Substitutions in a minibinder against a ParB-like nuclease family protein

The target was a ParB-like nuclease family protein from Pseudomonadota.

Target sequence: MSSVELMAVDDLRPTEWIKKRRAARLAHTIESSGIWRCPICIEAESLFVMDGHHRLEVAKMLGLLRVPVLRLSYNDIPVISRKSGFNVTPDQLRERAAKGLLYPYKTTRHLFPAGLVACQVPITLLRQPADTIRQAA

Starting binder sequence: SEEEKILLEDMKLIAKFLNSQFKLFSKNKASPSKFAKFLNEVKEEVKEEQKDKEFLKFLDDKVSKLIKKYKKKQQ

A model of the two together, with the target as the first chain:
Amino acid sequence: MSSVELMAVDDLRPTEWIKKRRAARLAHTIESSGIWRCPICIEAESLFVMDGHHRLEVAKMLGLLRVPVLRLSYNDIPVISRKSGFNVTPDQLRERAAKGLLYPYKTTRHLFPAGLVACQVPITLLRQPADTIRQAA
Amino acid sequence: SEEEKILLEDMKLIAKFLNSQFKLFSKNKASPSKFAKFLNEVKEEVKEEQKDKEFLKFLDDKVSKLIKKYKKKQQ
Repeated sequence: MSSVELMAVDDLRPTEWIKKRRAARLAHTIESSGIWRCPICIEAESLFVMDGHHRLEVAKMLGLLRVPVLRLSYNDIPVISRKSGFNVTPDQLRERAAKGLLYPYKTTRHLFPAGLVACQVPITLLRQPADTIRQAA
Repeated sequence: SEEEKILLEDMKLIAKFLNSQFKLFSKNKASPSKFAKFLNEVKEEVKEEQKDKEFLKFLDDKVSKLIKKYKKKQQ
């Protein structure tokens, strides 16, 4: 069972281009509420974004240091192409994220199982760095 | 063709996914209306960008069949 965790914005690797105007509208909504409700879905090992590319851009627009994420595995989550002629696989997504070679906007579709958790994280908390003193290994 | 191979593979992945969600909802004893709502939401997400008529017919048929099967299972 995946749980929401806070991760540094700069650790996340996007895989698709976004639309700036859509990100700006979303930023207004999140800033006005002060609450982040939809975690970004990322691949657990390589930390590339499966869903939430506009939310990642919003985090950057708002100057957030961390963002809520769900770390997920492709064993349970299919990915398919939204555009004719594109072959989209987890390995190709990983490779593109590593190379910074983003897919065009709306190229990939991930099918997430029912019951993924939401959150209610104040964005003021997301402006703070992680407290590593309590998590020392 | 390469395009046909990609389309067929995607259809396999979707079928596997929808079957897995049928099992999950059954295990959790979710209502037929909750299952139908979820499957229809998945269908609409996939249809936003997919235009292939065979793919769309497959998707419609599979979703409809699973919703009917789930409803019958609850009786």

All structures and effects on binding described here were computed, and confirming them would take experiments.

(1) The binder substitutions Q to R at position 21 and F to T at position 38 together had a negative predicted effect. In the parent, Q21 in helix 1 lay against target P113 and hydrogen-bonded to the backbone of target A114, while F38 in helix 2 covered the same residues. The variant could not be placed reliably on the target. Either the longer, charged arginine or the loss of the aromatic ring could have disturbed this nonpolar patch.

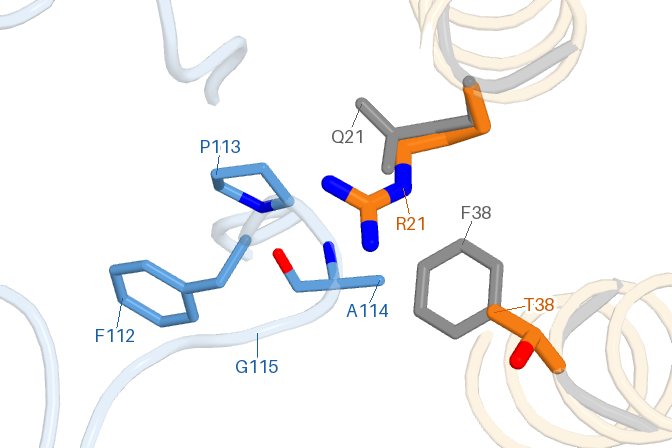
Q to R at position 21 and F to T at position 38, overlaid on the parent's pose, with old side chains in gray, new ones in orange and target F112 through G115 in blue. Dashes in these pictures mark polar contacts in a single prediction; the discussion ignores those that don't recur across predictions.

(2) Combining D to N at position 10, F to Y at position 38 and E to Q at position 48 was computed to be unfavorable. Binder D10 had contacted target I80 and hydrogen-bonded to the S81 backbone, and binder E48 had formed a salt bridge with target R109. The amides removed negative charge, and tyrosine added a hydroxyl to the ring facing target P113 and A114. No dependable complex emerged, and the individual effects could not be separated.

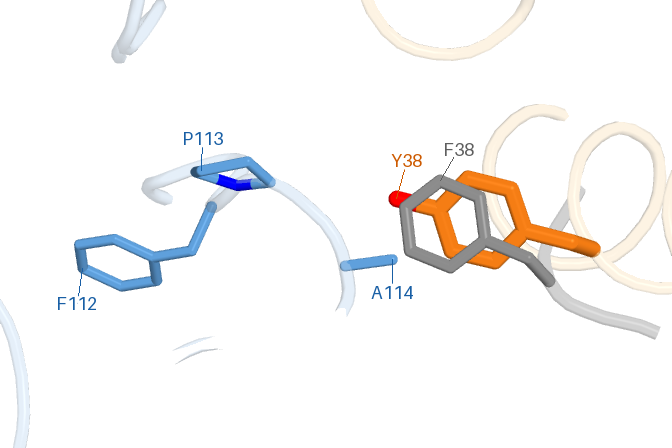
F to Y at position 38, beside target F112, P113 and A114.

(3) The variant with L to W at position 13 and F to S at position 17 was a poorer predicted binder. In the parent's helix 1, L13 only grazed target P78, V79 and I80, whereas F17 nestled among target P78, L111, F112 and P113. The variant's binding mode was uncertain. Serine probably could not fill that hydrophobic site, although the bulky tryptophan may also have interfered.

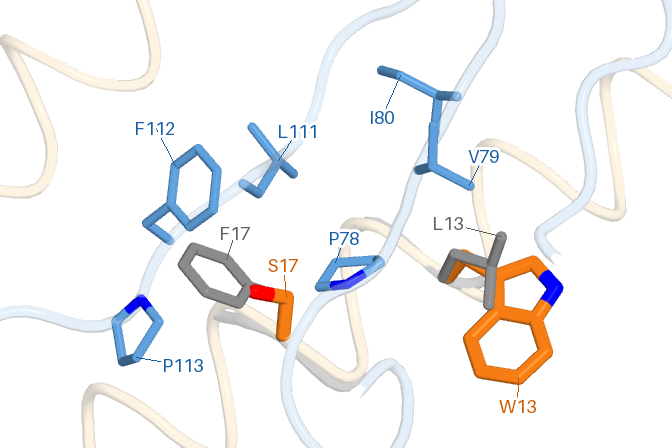
L to W at position 13 and F to S at position 17, overlaid on the parent's pose near target P78 through I80 and L111 through P113.

(4) E to K at position 41 was expected to reduce affinity. Binder E41, in helix 2, had no persistent target contact, and the variant had no well-defined placement, so contacts did not explain the result. One possibility is that reversing the charge weakened long-range attraction to a site containing target R82, K83 and R109.

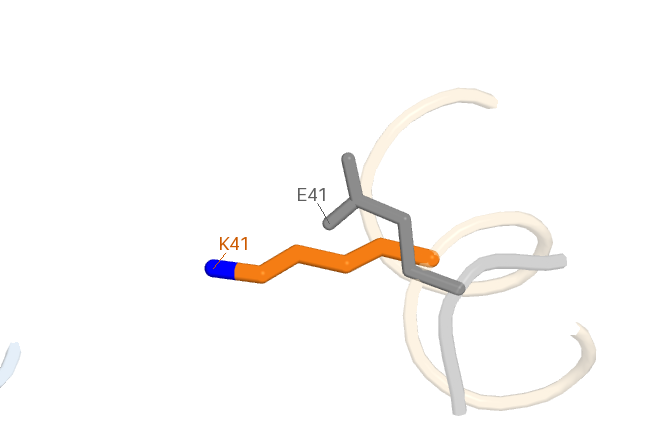
E to K at position 41, with no target residue close enough to be drawn.

(5) K to R at position 5 left predicted binding essentially unchanged. This helix 1 residue stayed positively charged, and neither side chain engaged the target consistently. The substitution was not kept.

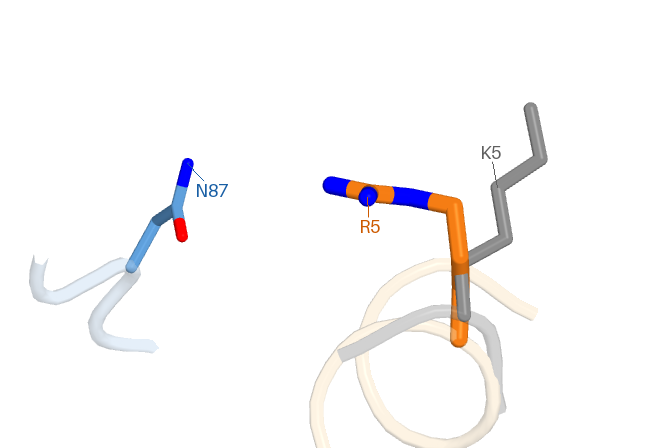
K to R at position 5, with target N87.

(6) For Q to E at position 21, the predicted effect was negative, and no reliable complex was obtained. Glutamate is about the size of glutamine but is charged and lacks the amide NH2. If binder Q21 donated its hydrogen bond to the backbone carbonyl of target A114, glutamate would be unable to replace it.

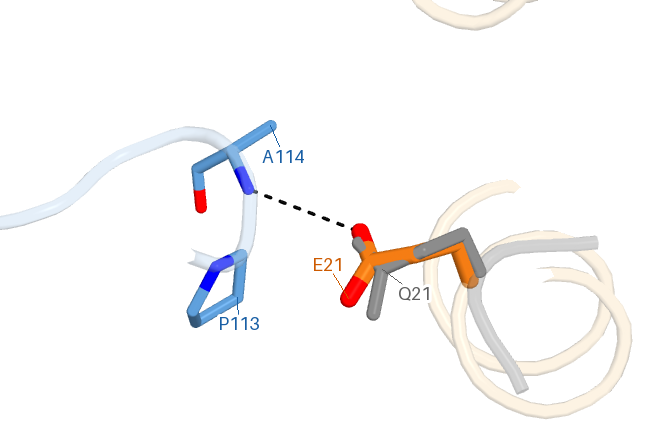
Q to E at position 21, beside target P113 and A114.

(7) Q to R at position 50 gave a better predicted binder, which became the parent. Q50, in the loop after helix 2, had made no lasting contact. R50 hydrogen-bonded to the backbone of target S81 and lay along target R82, K83 and S84, a reach that plausibly came from its long side chain. Elsewhere, binder I6, L13 and I14 gained contacts with target F86, I80 and L111, respectively. Binder D10 lost its hydrogen bond to target S81, and target R109 lost its backbone hydrogen bond with binder E45 and its salt bridge with binder E48. The benefit may therefore have reflected a broader adjustment of the interface.

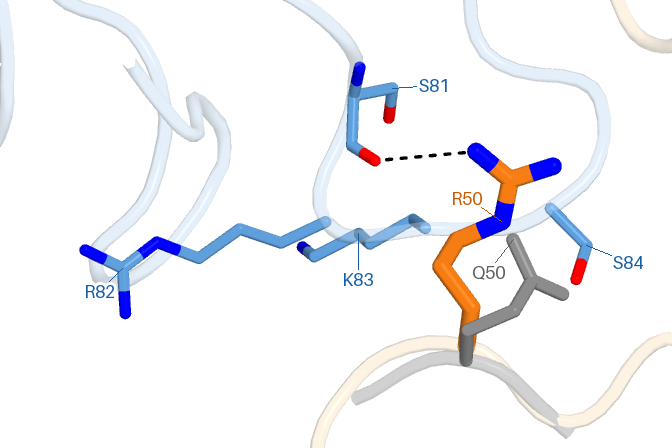
Q to R at position 50, with target S81, R82, K83 and S84.

(8) Q to E at position 21, now made in the R50 parent, was computed to be strongly unfavorable. Binder Q21 had retained its contact with target P113 and its hydrogen bond to the A114 backbone, and the glutamate variant again lacked a credible placement. The added loop contacts apparently could not compensate for a carboxylate here.

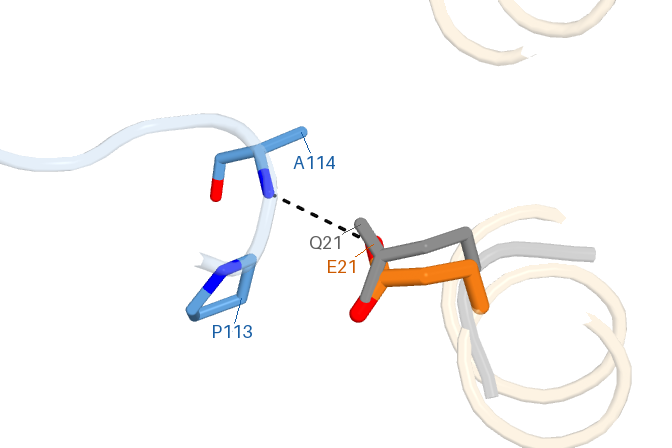
Q to E at position 21 in the R50 parent, near target P113 and A114.

(9) The predicted effect of K to R at position 16 was negative. Neither residue made sustained contact with the target from this helix 1 position, and the charge was conserved. The contacts offered no explanation.

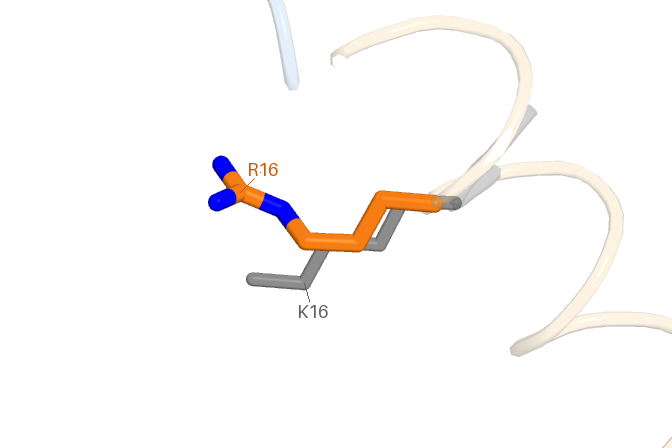
K to R at position 16, with no target residue within drawing range.

(10) Together, E to F at position 49 and R to E at position 50 were expected to reduce affinity greatly. Binder E49 had formed salt bridges with target R82 and R109, while binder R50 followed the target from S81 to S84. The variant's position on the target was unresolved. Phenylalanine could not form those salt bridges, and glutamate could not donate a hydrogen bond as arginine can, so either substitution may have contributed.

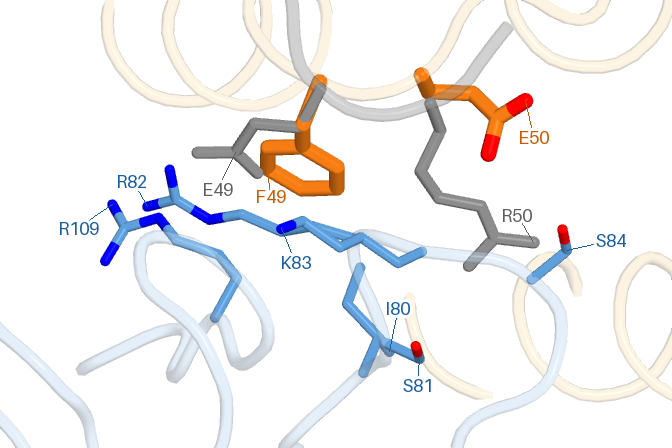
E to F at position 49 and R to E at position 50, with target I80 through S84 and R109.

(11) F to W at position 38 produced a poorer predicted binder. Tryptophan rested against target A114, as phenylalanine had in this parent, but binder I6, L13 and R50 lost their respective contacts with target F86, I80 and K83. The larger ring may have shifted the binder enough to loosen distant parts of the interface.

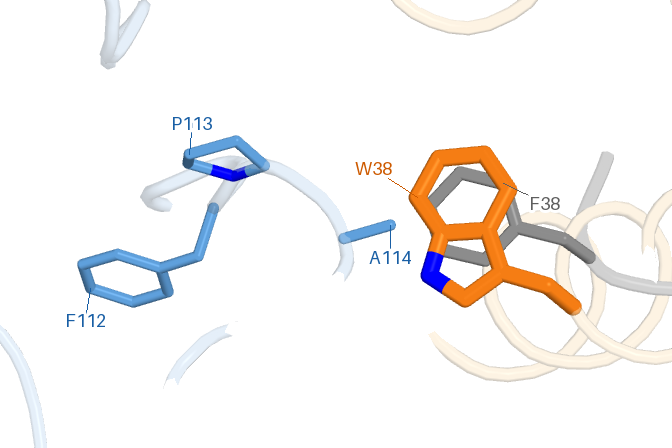
F to W at position 38, beside target F112, P113 and A114.

(12) D to E at position 52 was computed to be unfavorable. In the binder's loop, D52 had sat against target S84 and hydrogen-bonded to it, whereas E52 only brushed it. Binder R50 also lost its hydrogen bond to target S81, and binder I6 and L13 lost their packing against target F86 and I80. In this parent, the extra methylene seemed to fit the loop contact poorly.

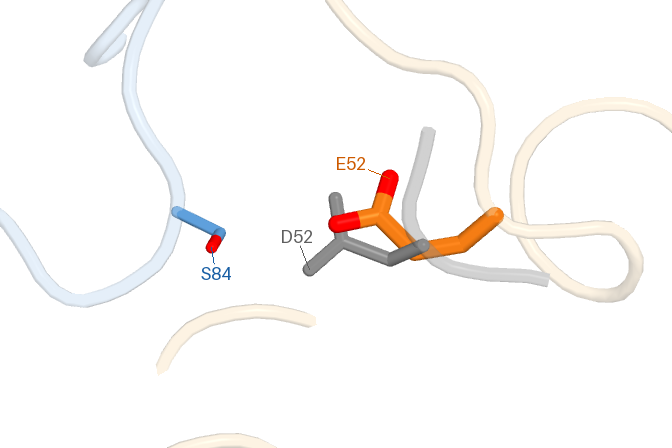
D to E at position 52, with target S84.

(13) L to K at position 13 with K to S at position 65 was expected to enhance affinity, and both were carried forward. Binder L13 had made nonpolar contact with target P78 and I80. K13 instead hydrogen-bonded to the backbones of target V79 and V88, consistent with a flexible amine reaching exposed carbonyls. Binder E49 gained packing against target R109, while binder E45 lost its salt bridge to that arginine and binder I14 left target L111. Position 65, in helix 3, had no stable target contact before or after, making K13 the likelier contributor, although it was not tested alone.

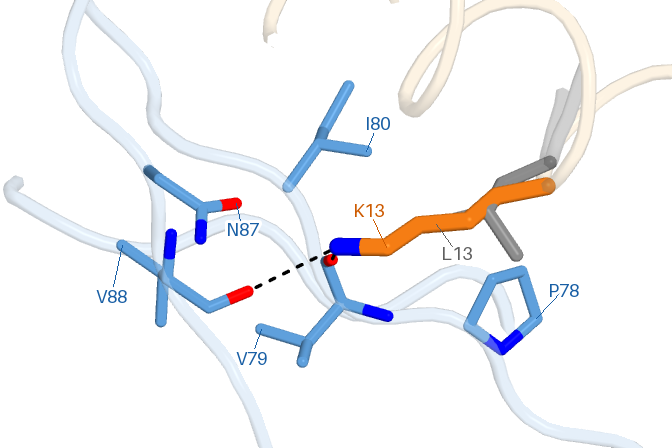
L to K at position 13, among target P78, V79, I80, N87 and V88.

(14) E to D at position 49 had a positive predicted effect and was retained. The shorter acid kept the salt bridges to target R82 and R109, though it no longer packed against R109. Binder E45 regained a backbone hydrogen bond with target R109, and binder K13 and I14 settled against target I80 and L111, respectively. Shortening the side chain while keeping its charge may have let the helices sit more snugly.

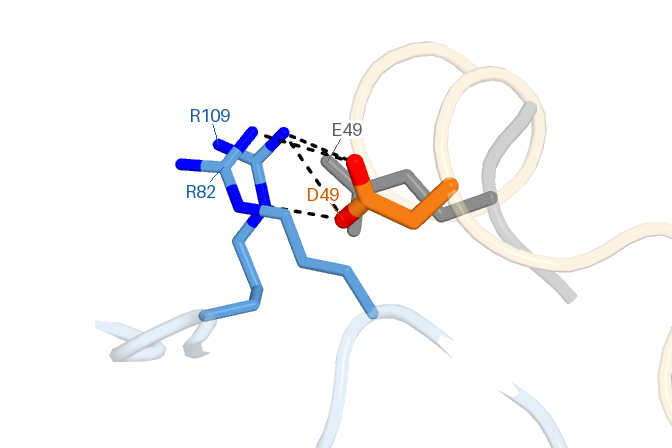
E to D at position 49, with target R82 and R109.

(15) A variant carrying Q to E at position 21, E to L at position 45 and D to E at position 49 was a much poorer predicted binder, with no trustworthy bound arrangement. Leucine removed the carboxylate through which binder E45 could pair with target R109. E21 had already been unfavorable alone, and E49 reversed the preceding gain, so the cost of the leucine itself was unknown.

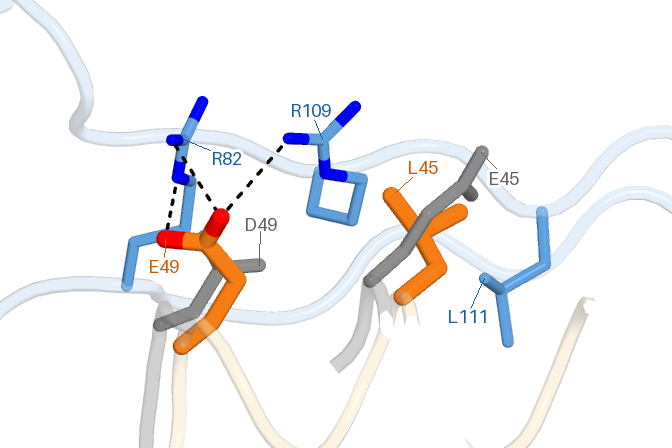
E to L at position 45 and D to E at position 49, near target R82, R109 and L111.

(16) The combination of E to K at position 3, V to I at position 46 and D to E at position 52 was computed to be favorable, and all three entered the parent. Binder K3 contacted target G85, where E3 had lacked a steady partner, and binder I6 gained contact with target F86. In helix 2, V46 had scarcely reached target L111, but the larger I46 packed against it while binder I14 lost that contact. Binder E52 remained against target S84. Since E52 alone had been unfavorable in an earlier parent, K3 or I46 may have supplied the gain, but neither was isolated.

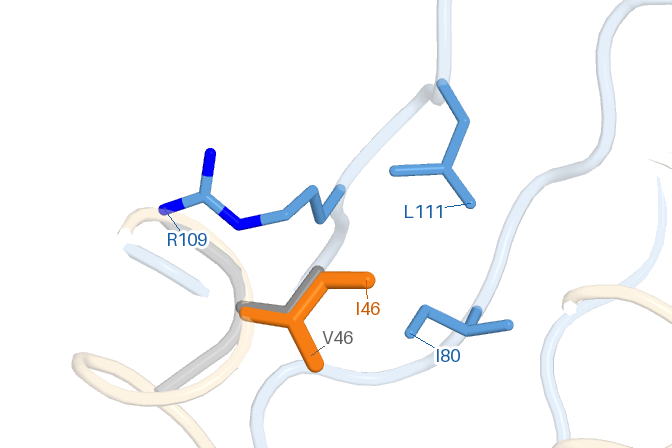
V to I at position 46, with target I80, R109 and L111.

(17) R to G at position 50 was computed to be roughly neutral and was not adopted. Glycine gave up the contacts with target S81 through S84, and binder E52 also parted from S84. However, binder D10 and K51 formed hydrogen bonds to the target S81 backbone, and binder I14 met target I80. These replacements probably offset the loss, suggesting that the arginine was dispensable in this parent.

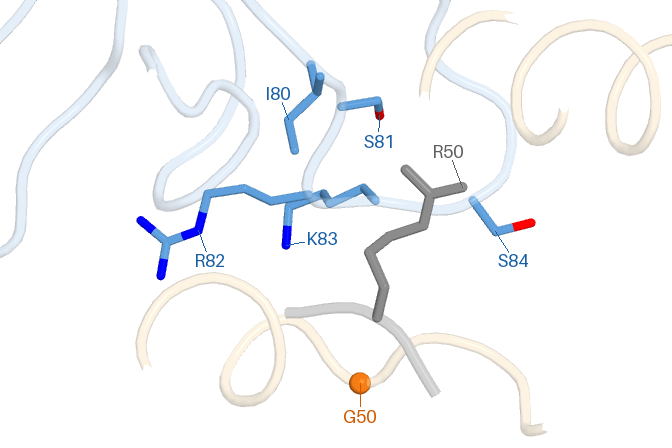
R to G at position 50, alongside target I80 through S84.

(18) E to D at position 45 made no appreciable difference to predicted affinity, and the parent was kept. Binder D45 preserved both the salt bridge and the backbone hydrogen bond with target R109, suggesting that either length of acid suited this position.

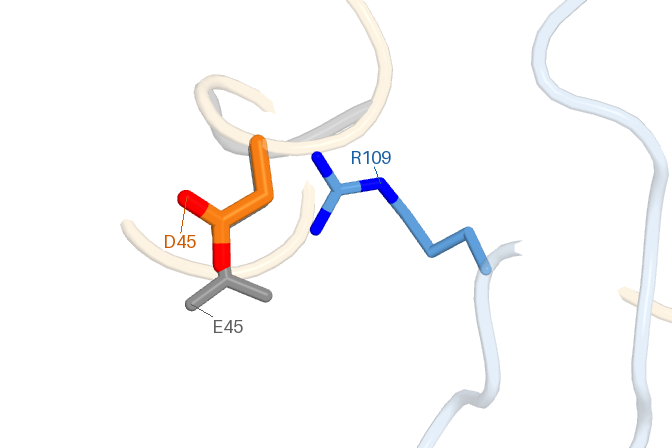
E to D at position 45, with target R109.

The best design overall was variant 16, a far better predicted binder than the starting design, with a confidently modelled interface. It differed from the start by carrying K3, K13, I46, D49, R50, E52 and S65.

Final binder sequence: SEKEKILLEDMKKIAKFLNSQFKLFSKNKASPSKFAKFLNEVKEEIKEDRKEKEFLKFLDDKVSSLIKKYKKKQQ

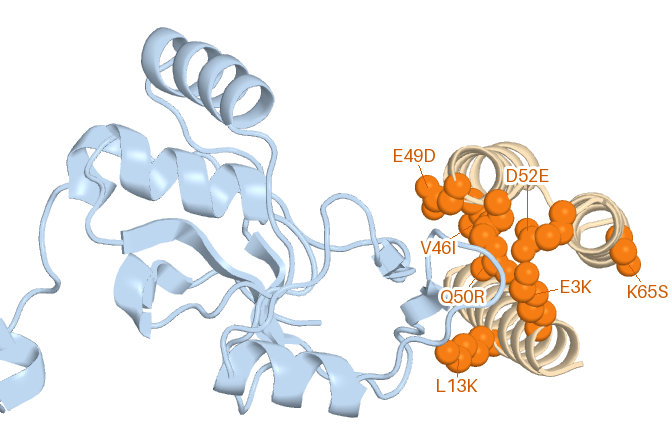
The final complex, with the target in pale blue, the binder in pale orange and side chains that differ from the start as orange spheres.

The predictions favored a binder that covered the target's nonpolar surface while supplying hydrogen bonds to its backbone. Binder F17 lay among target P78 and L111 through P113, binder F25 and F38 met target A114, and binder I46 reached target L111. Phenylalanine was preferred to tryptophan at position 38. For the backbone contacts, the favored design had a neutral amide at position 21, facing target A114, and a lysine at position 13, facing target V79 and V88.

Opposite target R82 and R109, the predictions favored acids at binder positions 45, 48 and 49, with aspartate preferred at 49 and either acid accepted at 45. The target stretch from I80 to N87 was held by binder K3, I6, D10, R50 and E52. Arginine improved on glutamine at position 50, although other binder residues could take over the bond to target S81.

The clearest substitution to avoid was glutamate at binder position 21. Lysine at 41, arginine at 16 and glutamate at 52 were also disfavored when introduced alone. Replacing F17 or F38 with a small polar residue, or removing the acids facing the target arginines, was unfavorable too, but was tested only alongside other substitutions.